# Binder substitutions against a universal stress protein

The target is a universal stress protein from Pseudomonadota.

Target sequence: MYHRILVPIDGSKTAALGLQEAIRLAAEQKSGLHLLHVIDDFPMLVEMANVVAYNNVIHSLREYGEKLLSDARALAAKSGIQAEVALREVTGGRVATIVLAEAKAAGCDLIVMGTHGRRGVSRLTLGSDAELVVRASPVPVLLVRHPGEEPA

Starting minibinder: MKVRIVIEPRDYTKEELKELFRKKGVDADVYENAGRLAAFFTANGLSVIFVLAPGTPMVFEAEVN

This is the structural model for those sequences.
Amino acid sequence: MYHRILVPIDGSKTAALGLQEAIRLAAEQKSGLHLLHVIDDFPMLVEMANVVAYNNVIHSLREYGEKLLSDARALAAKSGIQAEVALREVTGGRVATIVLAEAKAAGCDLIVMGTHGRRGVSRLTLGSDAELVVRASPVPVLLVRHPGEEPA
Amino acid sequence: MKVRIVIEPRDYTKEELKELFRKKGVDADVYENAGRLAAFFTANGLSVIFVLAPGTPMVFEAEVN
Repeated sequence: MYHRILVPIDGSKTAALGLQEAIRLAAEQKSGLHLLHVIDDFPMLVEMANVVAYNNVIHSLREYGEKLLSDARALAAKSGIQAEVALREVTGGRVATIVLAEAKAAGCDLIVMGTHGRRGVSRLTLGSDAELVVRASPVPVLLVRHPGEEPA
Repeated sequence: MKVRIVIEPRDYTKEELKELFRKKGVDADVYENAGRLAAFFTANGLSVIFVLAPGTPMVFEAEVN
């Protein structure tokens, strides 16, 4: 039985599938949930023209991340699960590194993620951060996606 | 139909893991990814990949078509 499940949240439909499955597992196994959103601000640094514009955007990203986590926690509460939330930032690093560090720090024993995959392949093509998580995770990883979805 | 898939905290071969799923009526595609076994199957109307970690038990209950 899993004690605590880490669920990365990024606002995508794929992440929403991961959250739904994690809630189902937690309800069945009476597990805790640890919901994580990671702000990756490196692409924004490359495109920003000045410090004032950068600071306004980073504040907006934090507000958005807090709302994502609040909405996800509320969804878990509908199933009777009191989820913990964490908002993290990375600059110049990998989102996967933060995910792995958070799972360890929070004492998680499962990671549940949504992922994209190619239709008709026996093995899914993972995004670079998902692949890094799968390769380095000290705990099992459960990946989910819609069976008929094809990446753009 | 509901199934309960229990993976014990031990080393598995690809064949052993595939047989574990088959005994539960799940035809999983089992392969190795970066030195870890992974099982690909359909559950709860979704495509699922479960990637094993050494020494960690897993219990998964799902509706399988």

All structures and effects on binding here are computed estimates, not measurements.

## The pairing strand and its neighbors

In round 1, the Ile49→Tyr/Glu61→Arg variant is predicted to bind more weakly than the starting design. The binder's Ile49 rests against target Leu143, and their backbones hydrogen-bond as paired strands do. Binder Glu61 sits near the similarly charged target Glu28. The variant cannot be placed reliably on the target, so neither substitution can be singled out. Both are dropped.

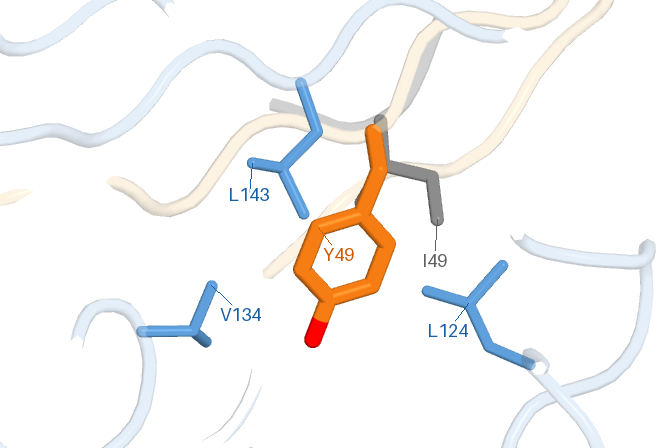
Ile49→Tyr, with the old side chain gray, the new one orange, and target Leu124, Val134 and Leu143 blue. These views use one predicted model apiece and draw its polar contacts as dashes; the text counts only contacts that most of the models share.

Carrying Val51→Leu/Thr56→Ala in round 2, the binder forms a weaker predicted interaction than the start. Its Val51 pairs with the backbone of target Val141 and touches target Val134, while its loop residue Thr56 meets target Pro140. A larger leucine might crowd the strand, or alanine might leave a gap, but no dependable structure settles the question. The starting design stands.

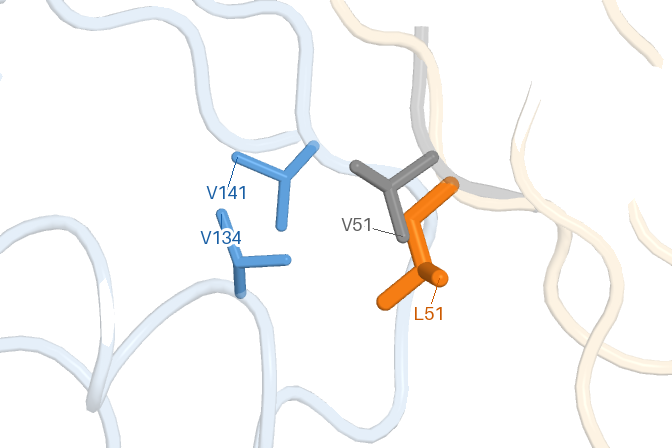
Val51→Leu with target Val134 and Val141.

My read on Phe40→Glu, in round 3, is a predicted gain in affinity. Phenylalanine, on a neighboring binder strand, only grazes target Ser122 and Arg145. Glutamate forms a salt bridge with that arginine, which plausibly turns an underused position into a useful one. Glu40 is carried forward.

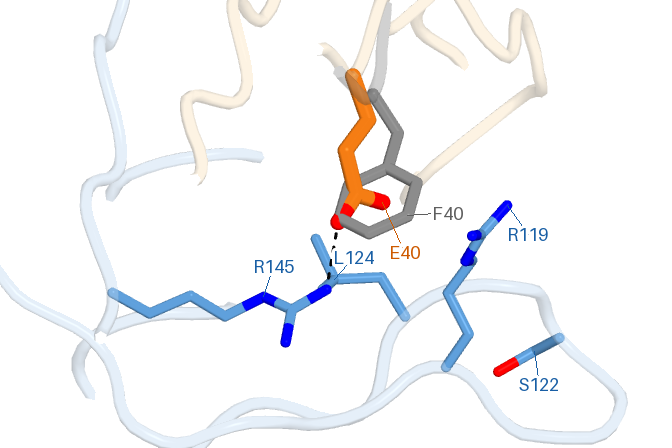
Phe40→Glu with target Arg119, Ser122, Leu124 and Arg145.

## The face toward the target's helix

With Glu61→Asp in round 4, predicted binding rises. The shorter acid remains near target Glu28 but now rests against it, and the binder's backbone here gains a hydrogen bond to target Arg24. Since the like charges persist, better fit is a likelier explanation than relief of repulsion. Asp61 is kept.

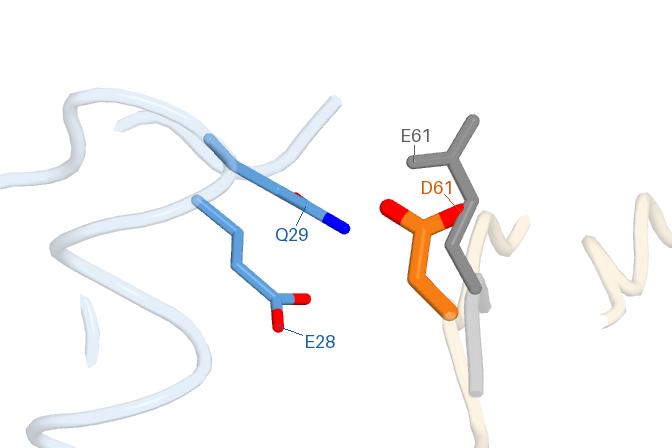
Glu61→Asp with target Glu28 and Gln29.

The Asn44→Asp variant of round 5 is expected to bind on par with the best design so far. This binder loop position already touches target Arg24, and aspartate adds a salt bridge to it. It also brings a negative charge against target Glu21, so attraction and repulsion may cancel. Asn44 stays.

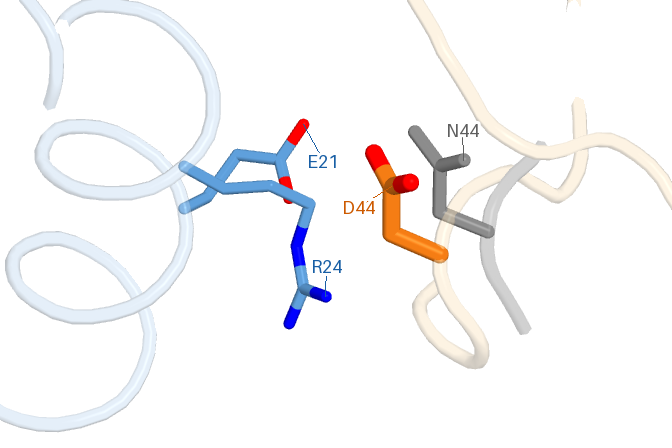
Asn44→Asp with target Glu21 and Arg24.

Carrying Leu46→Arg in round 6, the binder roughly matches the best design so far in modelled affinity. Leucine, on the pairing strand, lies against target Val144. Arginine instead reaches target Leu17 and hydrogen-bonds to target Gln20. This looks like an even trade, and it is not kept.

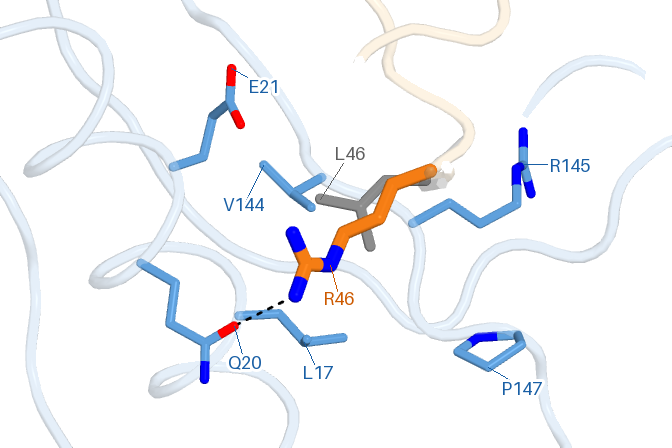
Leu46→Arg with target Leu17, Gln20 and Val144.

For Phe60→Tyr, in round 7, the prediction is a gain in affinity. The ring, on another binder strand, keeps its nonpolar contacts with target Leu25 and Leu142, while tyrosine adds a hydrogen bond to target Glu21. Binder Leu46 now touches that glutamate too. A hydroxyl-bearing ring seems to suit a greasy patch with an acidic rim, and Tyr60 is carried forward.

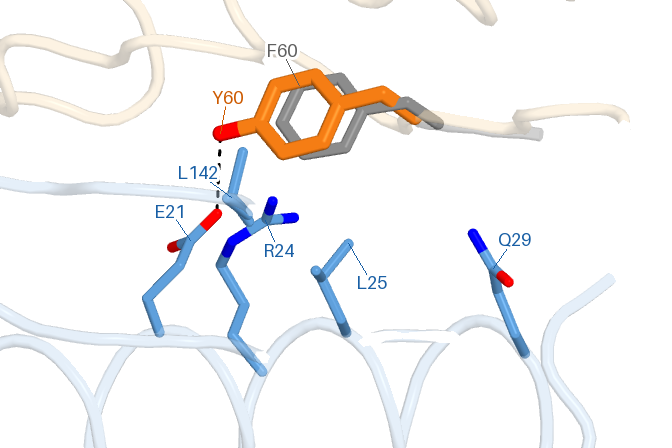
Phe60→Tyr with target Glu21, Leu25 and Leu142.

Given Leu46→Glu in round 8, computed binding stays about level. Glutamate gives up leucine's contact with target Glu21 and only brushes target Leu17, Val144 and Arg145. With either charge tolerated, this side chain probably contributes little. Leu46 remains.

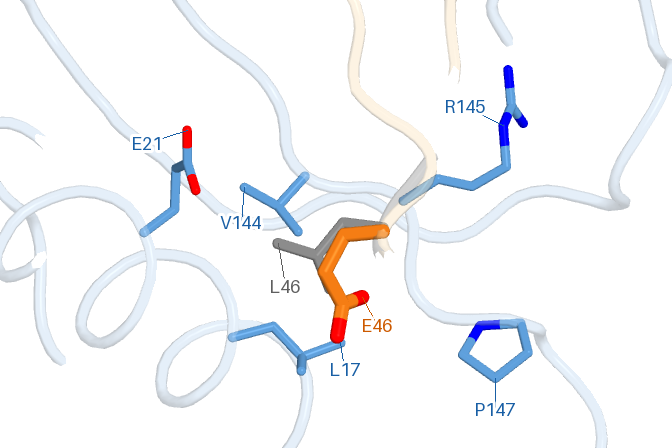
Leu46→Glu with target Leu17, Glu21, Val144 and Arg145.

In round 9, the Asn44→Tyr/Gly45→Met variant is expected to bind far more weakly than the best design so far. Tyrosine keeps contact with target Arg24 and adds a hydrogen bond, while methionine, like glycine, hardly reaches target Pro147. Elsewhere, contacts with target Leu124 and Glu21 are lost. Asparagine and glycine adopt turn geometries that other residues resist, so loop strain is possible, though neither substitution is isolated. Both are dropped.

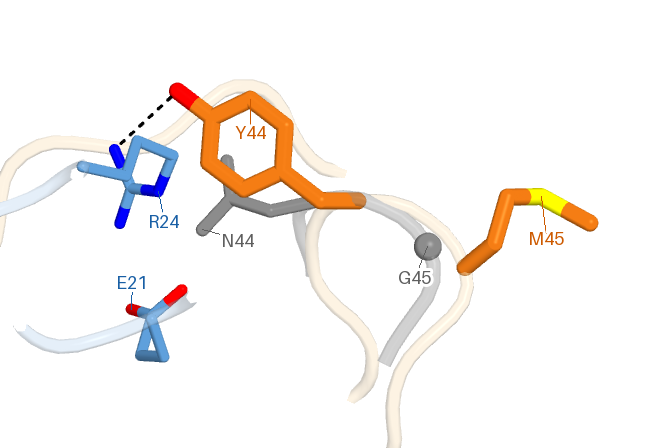
Asn44→Tyr/Gly45→Met with target Glu21 and Arg24.

## The sheet and its edges

Carrying Asn33→Leu/Thr42→Glu in round 10, the binder forms a stronger predicted interaction. Both positions lie on strands. Asparagine only skims target Leu124 and Val134, whereas leucine settles against target Leu124 and Leu126, matching nonpolar surface with nonpolar surface. Glutamate reaches target Pro147, where threonine has no lasting contact. Either could contribute, and both are kept.

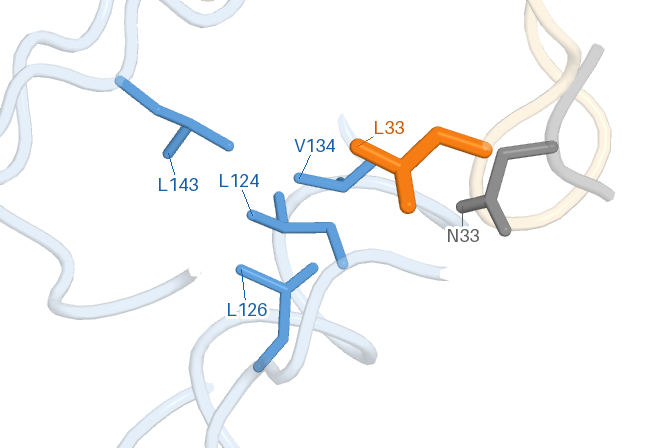
Asn33→Leu with target Leu124, Leu126 and Val134.

My read on Val48→Ala/Phe50→Ser, in round 11, is a large loss in predicted affinity. On the binder's pairing strand, Val48 covers target Leu142, and Phe50 spans target Leu110, Pro140 and Leu142. Shrinking both presumably strips away hydrophobic contact, although the variant yields no trustworthy complex to inspect. Neither is kept.

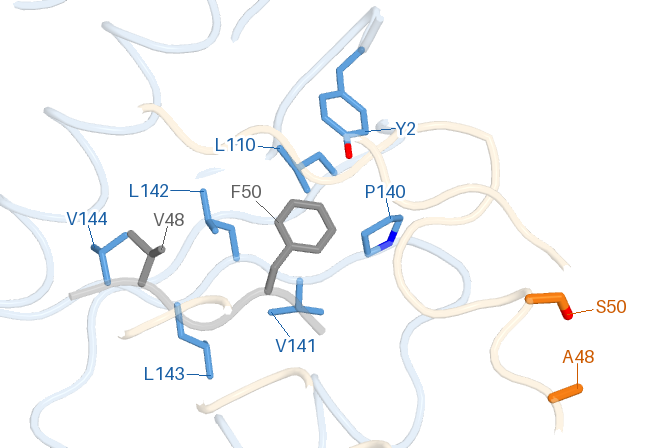
Val48→Ala/Phe50→Ser laid onto the earlier design's pose, with target Leu110, Pro140 and Leu142.

With Ser47→Arg/Phe50→Leu in round 12, modelled binding rises. Arginine preserves serine's backbone hydrogen bond and contact with target Arg145, but brings like charges together. Leucine gives up phenylalanine's snug fit and only grazes target Val141 and Leu142. Binder Met58 regains contact with target Pro140, while binder Val51 loses target Val134. These contacts do not explain the gain. The substitutions go forward together.

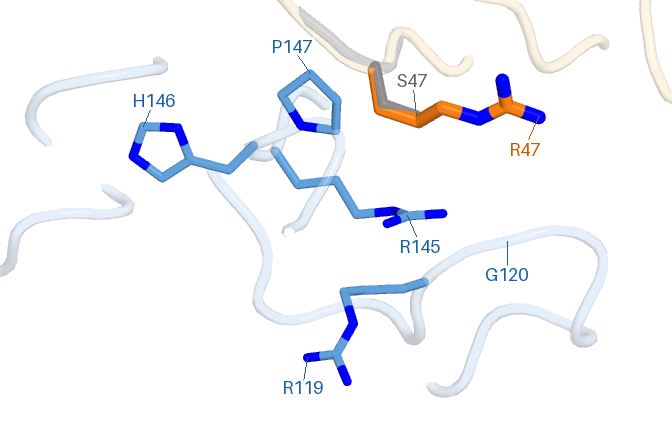
Ser47→Arg with target Arg119, Arg145 and Pro147.

The Leu33→Asn variant of round 13 is expected to bind more weakly than the best design so far. Asparagine still touches target Leu124 but loses target Leu126, and binder Ala34 parts from target Val134. This reversal isolates one substitution from round 10 and suggests that covering the target's leucines matters in itself. Leu33 stays.

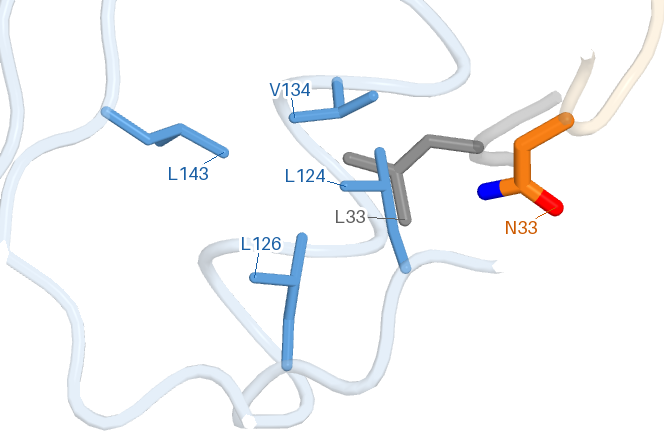
Leu33→Asn with target Leu124, Leu126 and Val134.

Carrying Asn44→Asp/Ile49→Glu in round 14, the binder forms a weaker computed interaction. Aspartate again forms a salt bridge with target Arg24, close to target Glu21. Glutamate keeps the backbone pairing with target Leu143 and gains a salt bridge to target Arg145, but loses isoleucine's contact with target Leu124. Because Asp44 alone makes little difference in round 5, the likelier cost is placing Glu49 among nonpolar side chains. Neither is kept.

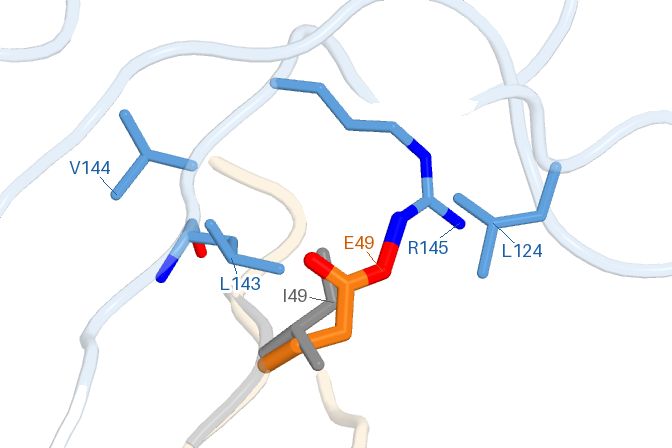
Ile49→Glu with target Leu124, Leu143 and Arg145.

For Asn65→Glu, in round 15, I expect no real difference in affinity. Neither side chain, at the binder's C-terminus, holds any lasting contact with the target. Asn65 remains.

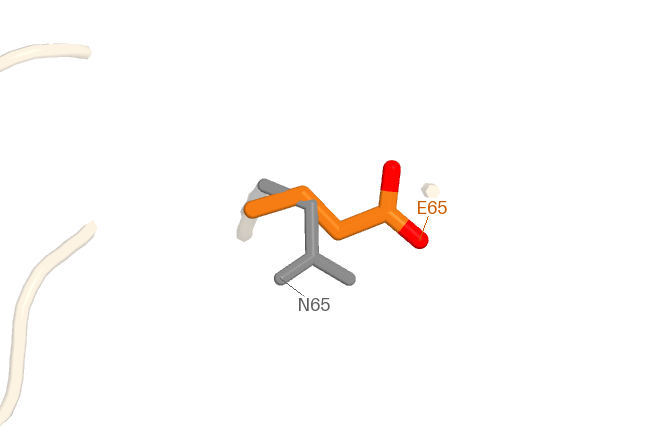
Asn65→Glu, with no target residue near enough to draw.

Given Ile49→Pro in round 16, predicted binding drops sharply. The model retains contact with target Leu124 and Leu143, and even a backbone hydrogen bond to the latter, so the contacts do not account for the drop. Proline, however, has no amide hydrogen to donate and restricts the backbone, which plausibly strains a paired strand. Ile49 stays.

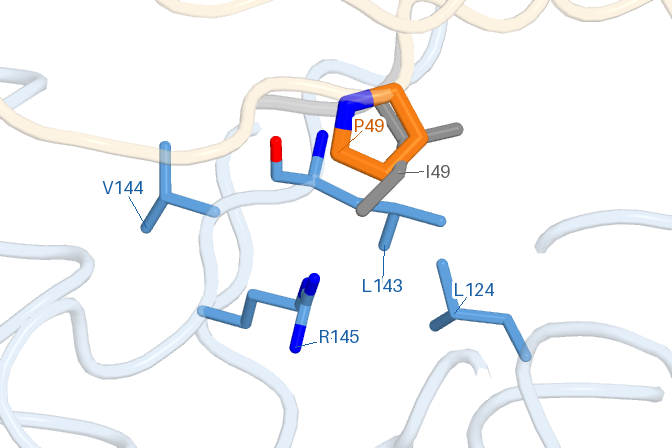
Ile49→Pro with target Leu124 and Leu143.

In round 17, the Val51→Lys variant is expected to bind far more weakly than the best design so far. Valine nestles against target Val141 and Leu143. Lysine keeps the backbone pairing but shifts to target Val134, hydrogen-bonding to its backbone. Meanwhile, binder Arg36 loses its hydrogen bonds to the backbone of target Arg135 and Ser137, and binder Leu33 loses target Leu126. A long, charged side chain in this nonpolar site seems to unsettle its neighbors. Val51 stays.

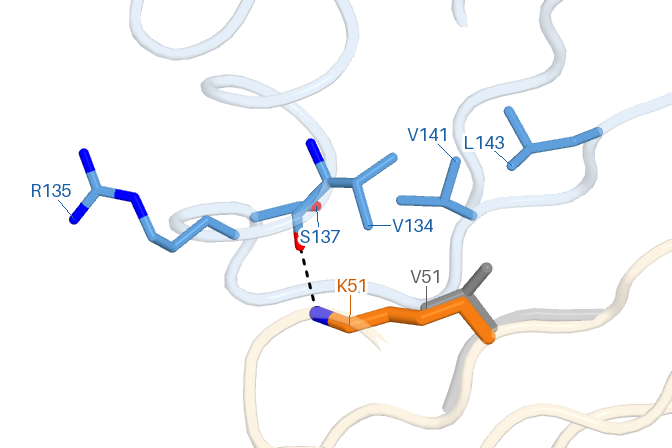
Val51→Lys with target Val134, Arg135, Ser137, Val141 and Leu143.

## The whole interface

The best design overall comes from round 12 and is predicted to bind far better than the start. It carries Asn33→Leu/Phe40→Glu/Thr42→Glu/Ser47→Arg/Phe50→Leu/Phe60→Tyr/Glu61→Asp.

Final sequence: MKVRIVIEPRDYTKEELKELFRKKGVDADVYELAGRLAAEFEANGLRVILVLAPGTPMVYDAEVN

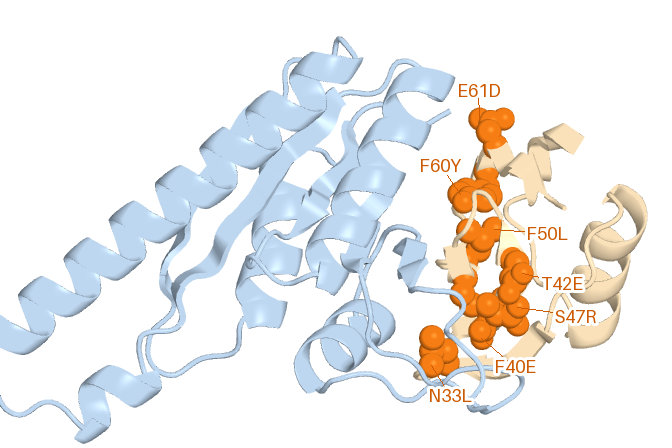
The final complex, with the target pale blue, the binder pale orange, and side chains that differ from the start as orange spheres.

The predictions favor a binder whose positions 47, 49 and 51 pair backbone to backbone with target Arg145, Leu143 and Val141. They favor nonpolar side chains along and beside that strand: isoleucine at 49, valine at 51, and leucine at 33 over target Leu124 and Leu126. Around this core, they prefer an acid at binder position 40 for target Arg145, tyrosine at 60 for target Leu25, Leu142 and Glu21, and aspartate over glutamate at 61. Binder positions 46 and 65 tolerate the charges tried.

The predictions argue against proline at binder position 49, lysine at 51 and, less certainly, an acid at 49. They also disfavor shrinking 48 and 50 together or enlarging 44 and 45 together. A new salt bridge or hydrogen bond appears most useful when it leaves the existing nonpolar fit intact.